Engineer: What is the target, and where does the binder sit?

Analyst: It is a PpiC domain-containing protein from Nitrospinota, possibly just one domain of it. The site is a mostly helical patch of hydrophobic and acidic side chains beside a loop lysine.

Engineer: The target sequence is: MAGATHQIQIRHILVEKKEVADLLIETITSIPTETGRVQMLMKLAAKYSICPESKEDGGNLGWLEVGWNKNDPRQPRGGFKSLDNTELNDFILDGVEKMTLMKGKVFGPFESYEGFHVGIICQEVKLDRIL

The starting 69-residue minibinder is: SIREFEELVYEIYRRLSKKFKSREYRRIARRLFLKALASIKSGPPTRSEYRKLIFKFRISLIEEFIELN

Backbone model:
Amino acid sequence: MAGATHQIQIRHILVEKKEVADLLIETITSIPTETGRVQMLMKLAAKYSICPESKEDGGNLGWLEVGWNKNDPRQPRGGFKSLDNTELNDFILDGVEKMTLMKGKVFGPFESYEGFHVGIICQEVKLDRIL
Amino acid sequence: SIREFEELVYEIYRRLSKKFKSREYRRIARRLFLKALASIKSGPPTRSEYRKLIFKFRISLIEEFIELN
């Protein structure tokens, strides 16, 4: 499908202890609206996250492209958006593909080399044509 | 009723306590749960007051767990 675009914006909270991540998930999940869950995650990230890159921007990790195939030799290197933490990037893309992660739903705890992540897909762009 | 809210707070405490591996985490959770329960027993909370109490309980747990060694 020529010109298709699928991108998602990720926010996260990074903590050292799984038990803290579990409590963060309980707190965010208790909020019934998508907007409320994103806003709560941003507030908790600013206060408790140990991720220096995103703490001051409500946990914002930026955008990543869905559907990138690392095994396809035709895909250009460095021409796609991805997260620097490849463990987290792969976990998120797999979850989107399997429909276990979706916009506005808190996910985690996910353990990577950095610690425990509690995240959310806060925005999603899908375009079916060349822009 | 006070009893209805006490059961809700107890259910949250019980669910969280099953997740905690260490005695120290469970001890902190129990102490903070009893503090929250005592607040309910002084008078029946409104639904808004209950939500604030549960939020405060969760935040207190997060902060104390972050400080554990």

Analyst: All structures and binding outcomes here are computed predictions, not measurements.

Engineer: The binder's Arg26, in helix 2, has no steady target contact. Is Arg26Gln better, worse or the same?

Analyst: Worse, by prediction. Glutamine makes no steady contact either, so the contacts don't explain the drop.

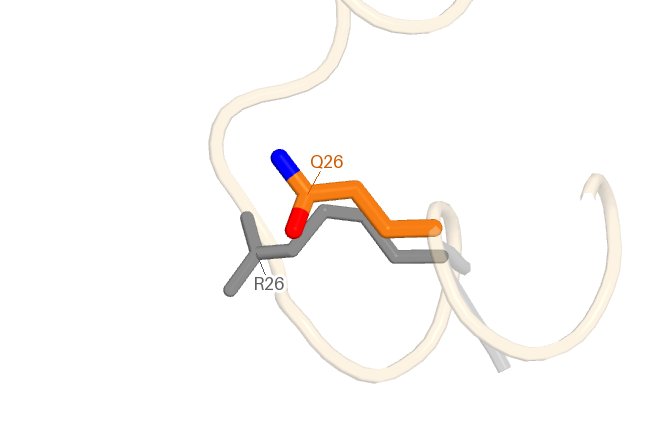
Arg26Gln, with no target residue close enough to draw; close-ups show old side chains gray, new ones orange and target residues blue. The close-ups each come from a single predicted structure, whose polar contacts are dashed; some don't hold up in repeat predictions, and the text doesn't count them.

Engineer: Binder Phe65, in helix 3, lies against target Glu19 and Leu23, with a backbone hydrogen bond to Lys17. Does Phe65Tyr strengthen or weaken the complex?

Analyst: It is predicted to weaken it greatly, and the binder cannot be placed reliably. The added hydroxyl may be poorly tolerated in this pocket.

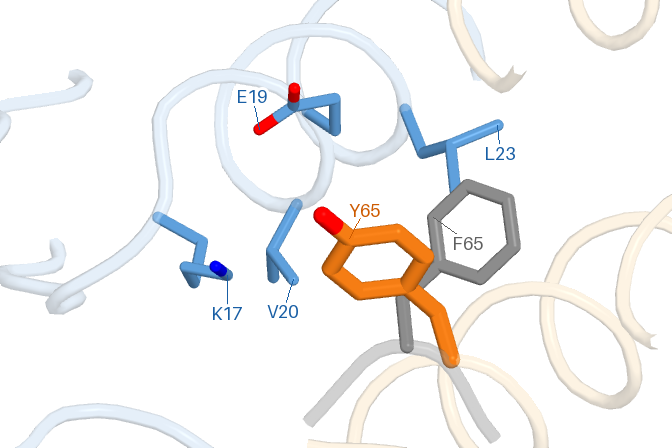
Phe65Tyr with target Lys17, Glu19, Val20 and Leu23.

Engineer: Binder Leu61, in helix 3, touches target Leu23. Does Leu61Gln hold on as well?

Analyst: No, its predicted hold is far weaker, and its position is uncertain. A polar amide is probably a poor partner for leucine.

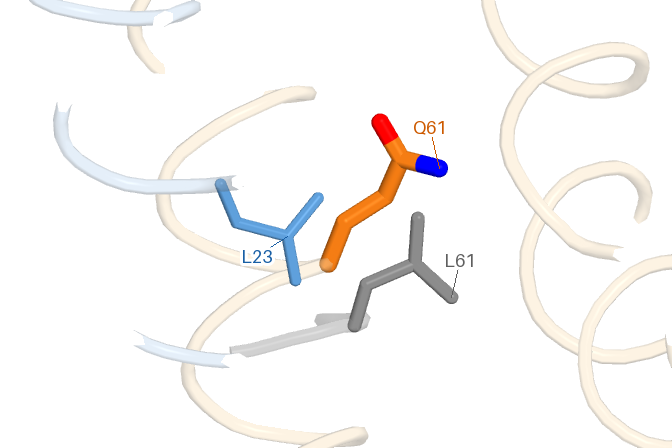
Leu61Gln with target Leu23.

Engineer: The binder's last residue, Asn69, grazes target Lys17. Is Asn69Leu a better binder than the current lead?

Analyst: No, it is predicted to be far poorer. Leucine meets target Glu19 and Val20 and forms a backbone hydrogen bond with Lys17, so the local contacts don't account for the loss.

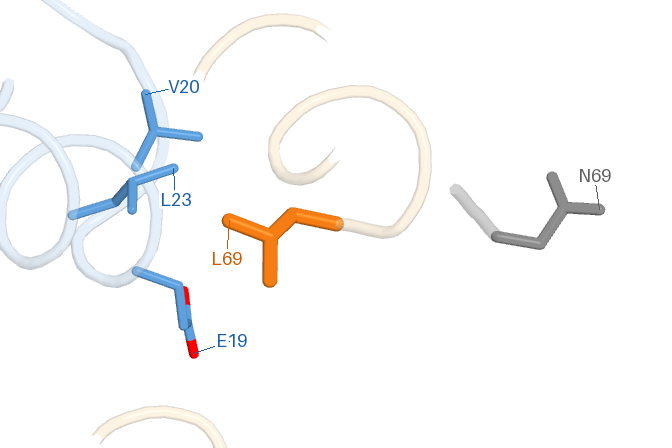
Asn69Leu with target Glu19, Val20 and Leu23, the old binder overlaid on the new pose.

Engineer: Binder Glu63, in helix 3, forms a salt bridge with target Lys47 and both touches and hydrogen-bonds to Tyr48. Does Glu63Asp qualify as an improvement?

Analyst: It doesn't; predicted binding is about flat, so Glu63 stays. The shorter aspartate keeps only the hydrogen bond, suggesting the salt bridge is dispensable.

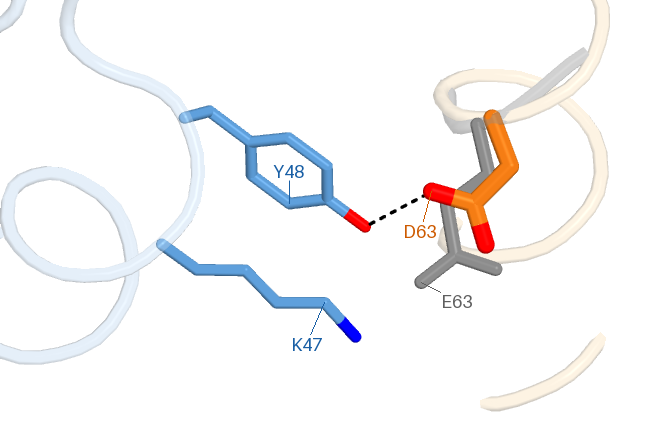
Glu63Asp with target Lys47 and Tyr48.

Engineer: Binder Leu68, in the tail, has a backbone hydrogen bond with target Lys17. Is Leu68Arg better, worse or the same?

Analyst: Far worse, in the prediction. That bond survives, and binder Arg58 gains packing against target Glu26. A positive charge near Lys17 may be unfavorable, though the contacts don't establish that.

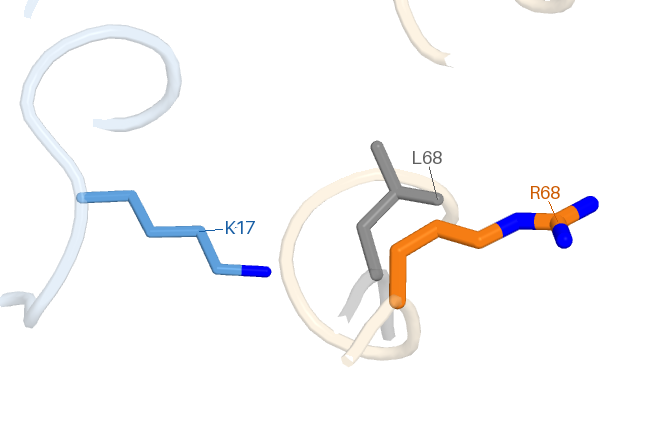
Leu68Arg with target Lys17.

Engineer: Binder Ile59, in helix 3, brushes target Leu44 and Tyr48. Does Ile59Ala strengthen or weaken the complex?

Analyst: It weakens the modelled complex greatly. Alanine only skims Tyr48, and binder Ile62 loses target Leu24. Isoleucine's bulk may support the neighboring hydrophobic contacts.

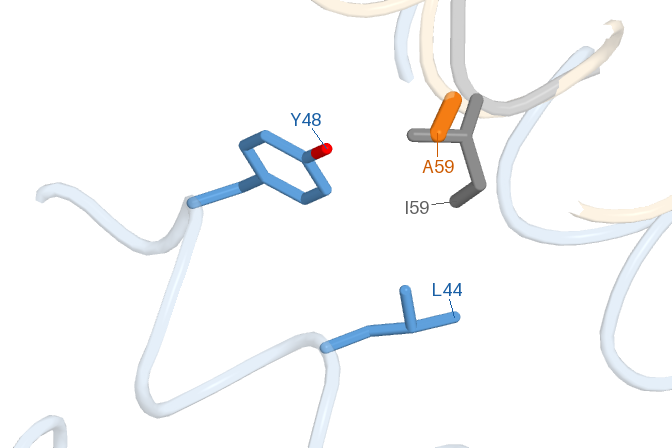
Ile59Ala with target Leu44 and Tyr48.

Engineer: Back to binder Leu61, against target Leu23. Does Leu61Ala hold on as well?

Analyst: No, it is expected to hold far less well. Alanine scarcely reaches Leu23, while binder Leu16 loses Leu23 and binder Lys19 loses target Asp22. Together with the glutamine result, this suggests the position needs both bulk and hydrophobicity.

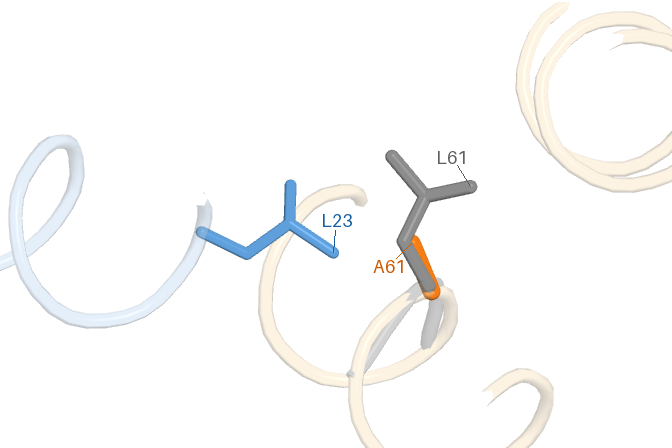
Leu61Ala with target Leu23.

Engineer: Binder Phe55, in helix 3, rests against target Thr27 and Met40. Is Phe55His a better binder?

Analyst: No, they are predicted to be on par, so Phe55 stays. Histidine keeps Met40 but not Thr27, and binder Arg58 gains packing against target Glu26. A smaller, more polar ring apparently suffices here.

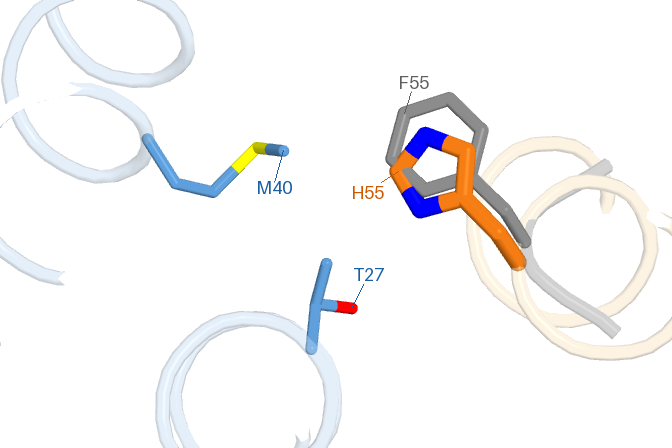
Phe55His with target Thr27 and Met40.

Engineer: Binder Phe20, in the loop after helix 1, lies against target Glu19. Does Phe20Asn qualify as an improvement?

Analyst: It doesn't; predicted binding falls sharply. Asparagine hydrogen-bonds to Glu19, but binder Leu16 loses target Leu23 and Glu26, and binder Lys19 leaves target Asp22 and nears the like-charged target Lys18. The large nonpolar ring probably helps seat this region.

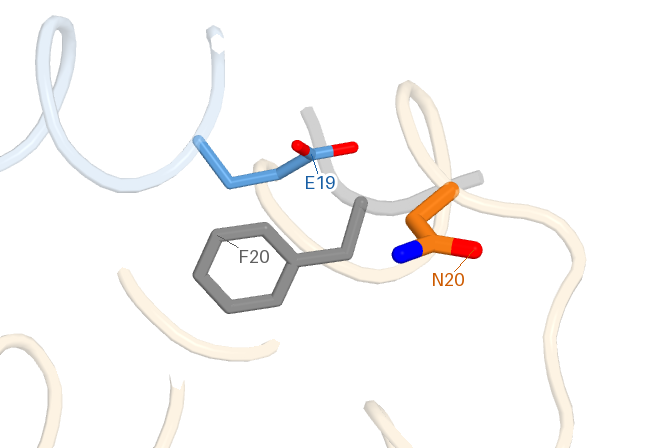
Phe20Asn with target Glu19.

Engineer: Binder Phe65 again, which contacts target Lys17, Glu19 and Leu23. Is Phe65Gln better, worse or the same?

Analyst: The prediction is far worse, with no dependable placement of the binder. Tyrosine keeps the ring and glutamine drops it, but both add polarity, which this spot seems to reject.

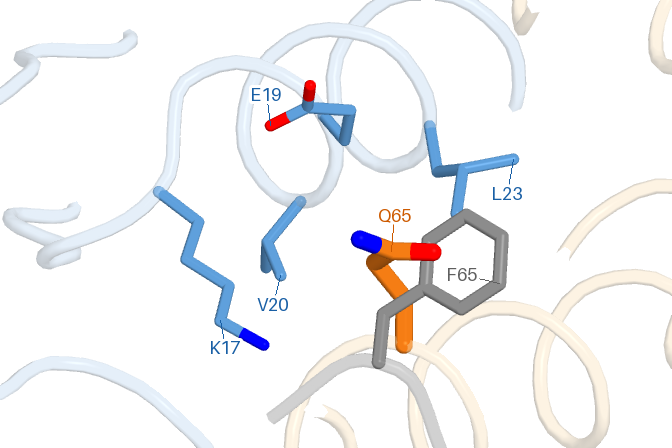
Phe65Gln with target Lys17, Glu19, Val20 and Leu23.

Engineer: Binder Leu16, in helix 1, touches target Leu23 and Glu26. Does Leu16His strengthen or weaken the complex?

Analyst: It weakens the predicted complex. Histidine retains only Leu23, and binder Lys19 loses target Asp22. A flat, polar ring likely fits here less well than leucine.

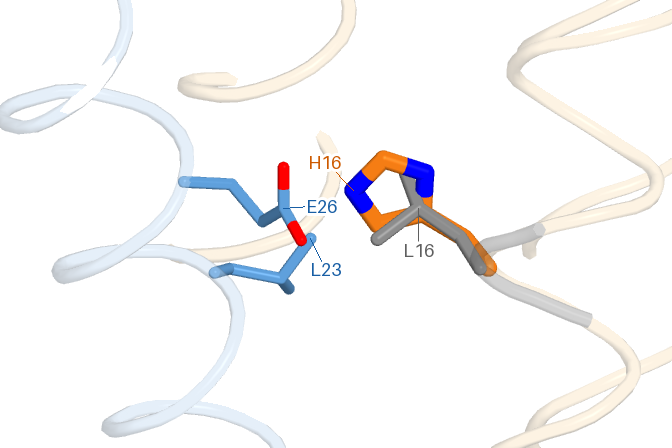
Leu16His with target Leu23 and Glu26.

Engineer: Binder Leu8, in helix 1, has no steady target contact. Does Leu8Glu hold on as well?

Analyst: Yes, and even better by prediction, so this design becomes the current lead. Glutamate makes no steady contact either; binder Phe20 gains target Asp22, while binder Leu16 loses target Glu26. Any benefit is presumably indirect.

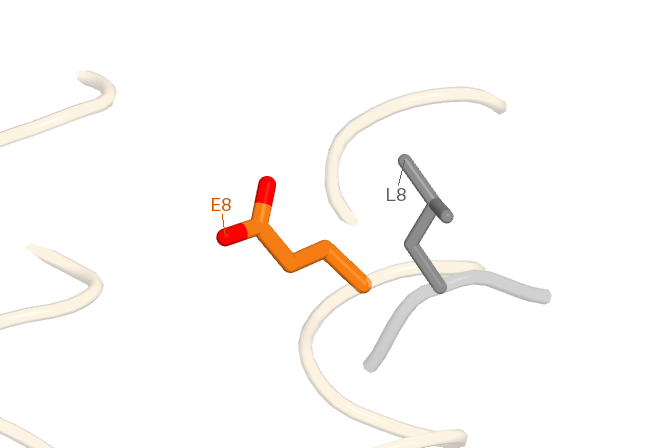
Leu8Glu, with no target residue close enough to draw.

Engineer: In the current lead, binder Lys19, in helix 1, only brushes target Asp22 and Glu26. Is Lys19Gln a better binder?

Analyst: No, it is predicted to be poorer. Glutamine brushes the same residues, and binder Phe20 loses Asp22. Lysine's charge may attract these acids even without close contact.

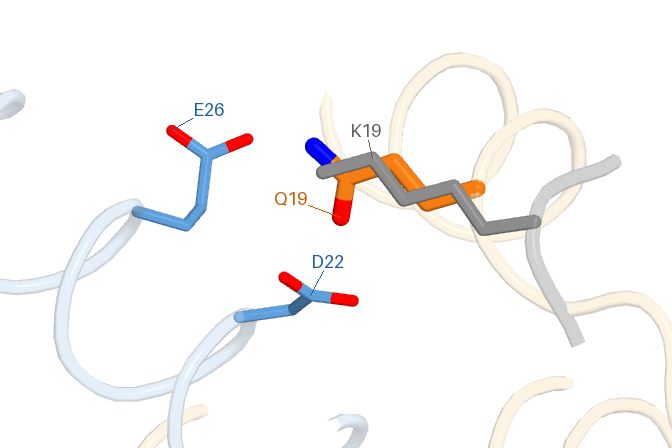
Lys19Gln with target Asp22 and Glu26.

Engineer: Binder Arg58, in helix 3, forms a salt bridge with target Glu26 and touches Thr27. Does Arg58Asn qualify as an improvement?

Analyst: It doesn't; predicted binding drops steeply. Asparagine loses the salt bridge and only grazes Thr27. Binder Leu16 regains Glu26, and binder Phe20 loses target Asp22. Arginine's reach and charge probably both matter.

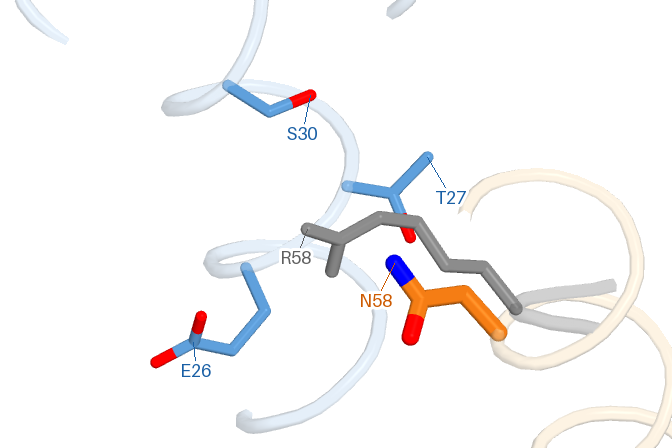
Arg58Asn with target Glu26, Thr27 and Ser30.

Engineer: Binder Glu49, in helix 3, has no steady target contact. Is Glu49Gly better, worse or the same?

Analyst: Better, by prediction, and it joins Leu8Glu in the current lead. Glycine has no steady contact, but binder Arg58 gains a hydrogen bond to the backbone of target Glu26, while binder Phe20 loses target Asp22. Helix 3 may settle a little differently.

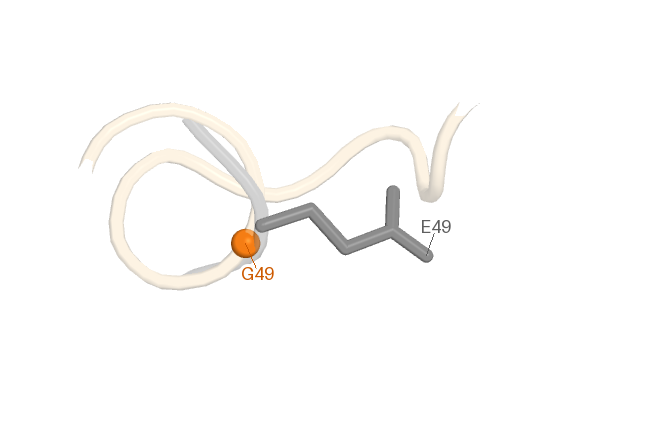
Glu49Gly, with no target residue close enough to draw.

Engineer: Binder Phe20 now touches target Glu19 and Leu23. Does Phe20His strengthen or weaken the complex?

Analyst: It is predicted to weaken it greatly. Histidine has no steady target contact. As with asparagine, a smaller, polar side chain seems unable to replace the phenyl ring.

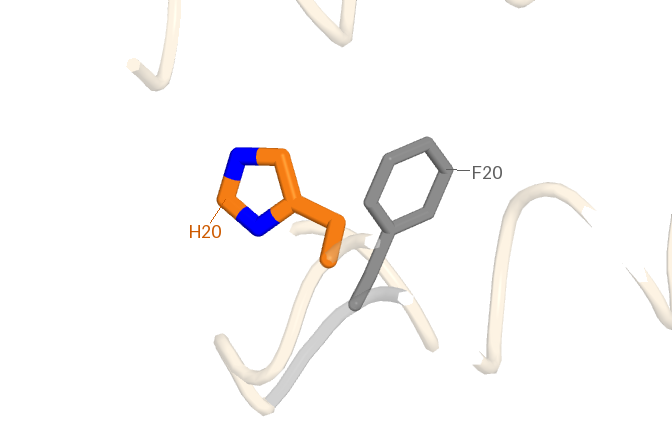
Phe20His, the old binder overlaid on the new pose, with no target residue close enough to draw.

Engineer: Which design is best overall?

Analyst: The one carrying Leu8Glu and Glu49Gly. It is predicted to bind better than the start, with a confidently modelled interface. Its sequence is: SIREFEEEVYEIYRRLSKKFKSREYRRIARRLFLKALASIKSGPPTRSGYRKLIFKFRISLIEEFIELN

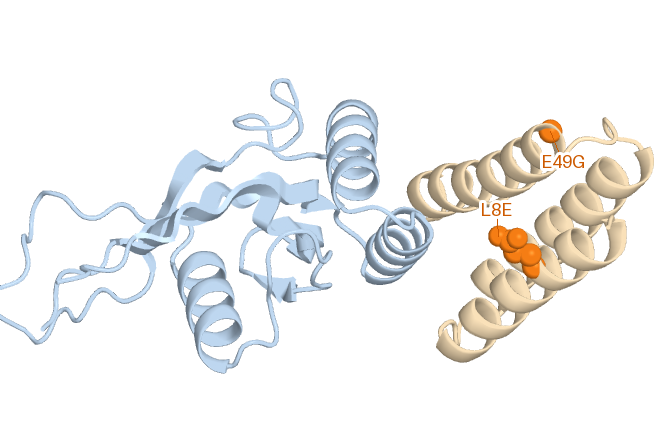
The final complex, target pale blue and binder pale orange, with the changes Leu8Glu and Glu49Gly as orange spheres.

Engineer: What does this target want from a binder?

Analyst: The predictions favor large nonpolar side chains around target Leu23, supplied by binder Leu16, Phe20, Leu61 and Phe65. Every polar replacement tried there lowers predicted binding, as does shrinking binder Leu61 or Ile59. Binder Ile62 and Ile66 extend the hydrophobic contact toward target Tyr48, though neither is tested.

They also favor positive charge facing target Asp22 and Glu26, above all binder Arg58, with Lys19 helping. Binder Arg15 also forms a salt bridge with Glu26, but is untested.

The backbone of binder Phe65, Ile66 and Leu68 hydrogen-bonds to target Lys17, and the predictions favor leaving this end alone, avoiding arginine at 68 and leucine at 69. Binder position 55 tolerates histidine and 63 aspartate. Both predicted gains come from positions without steady target contact, but so does the loss from Arg26Gln, so such positions are worth exploring one at a time.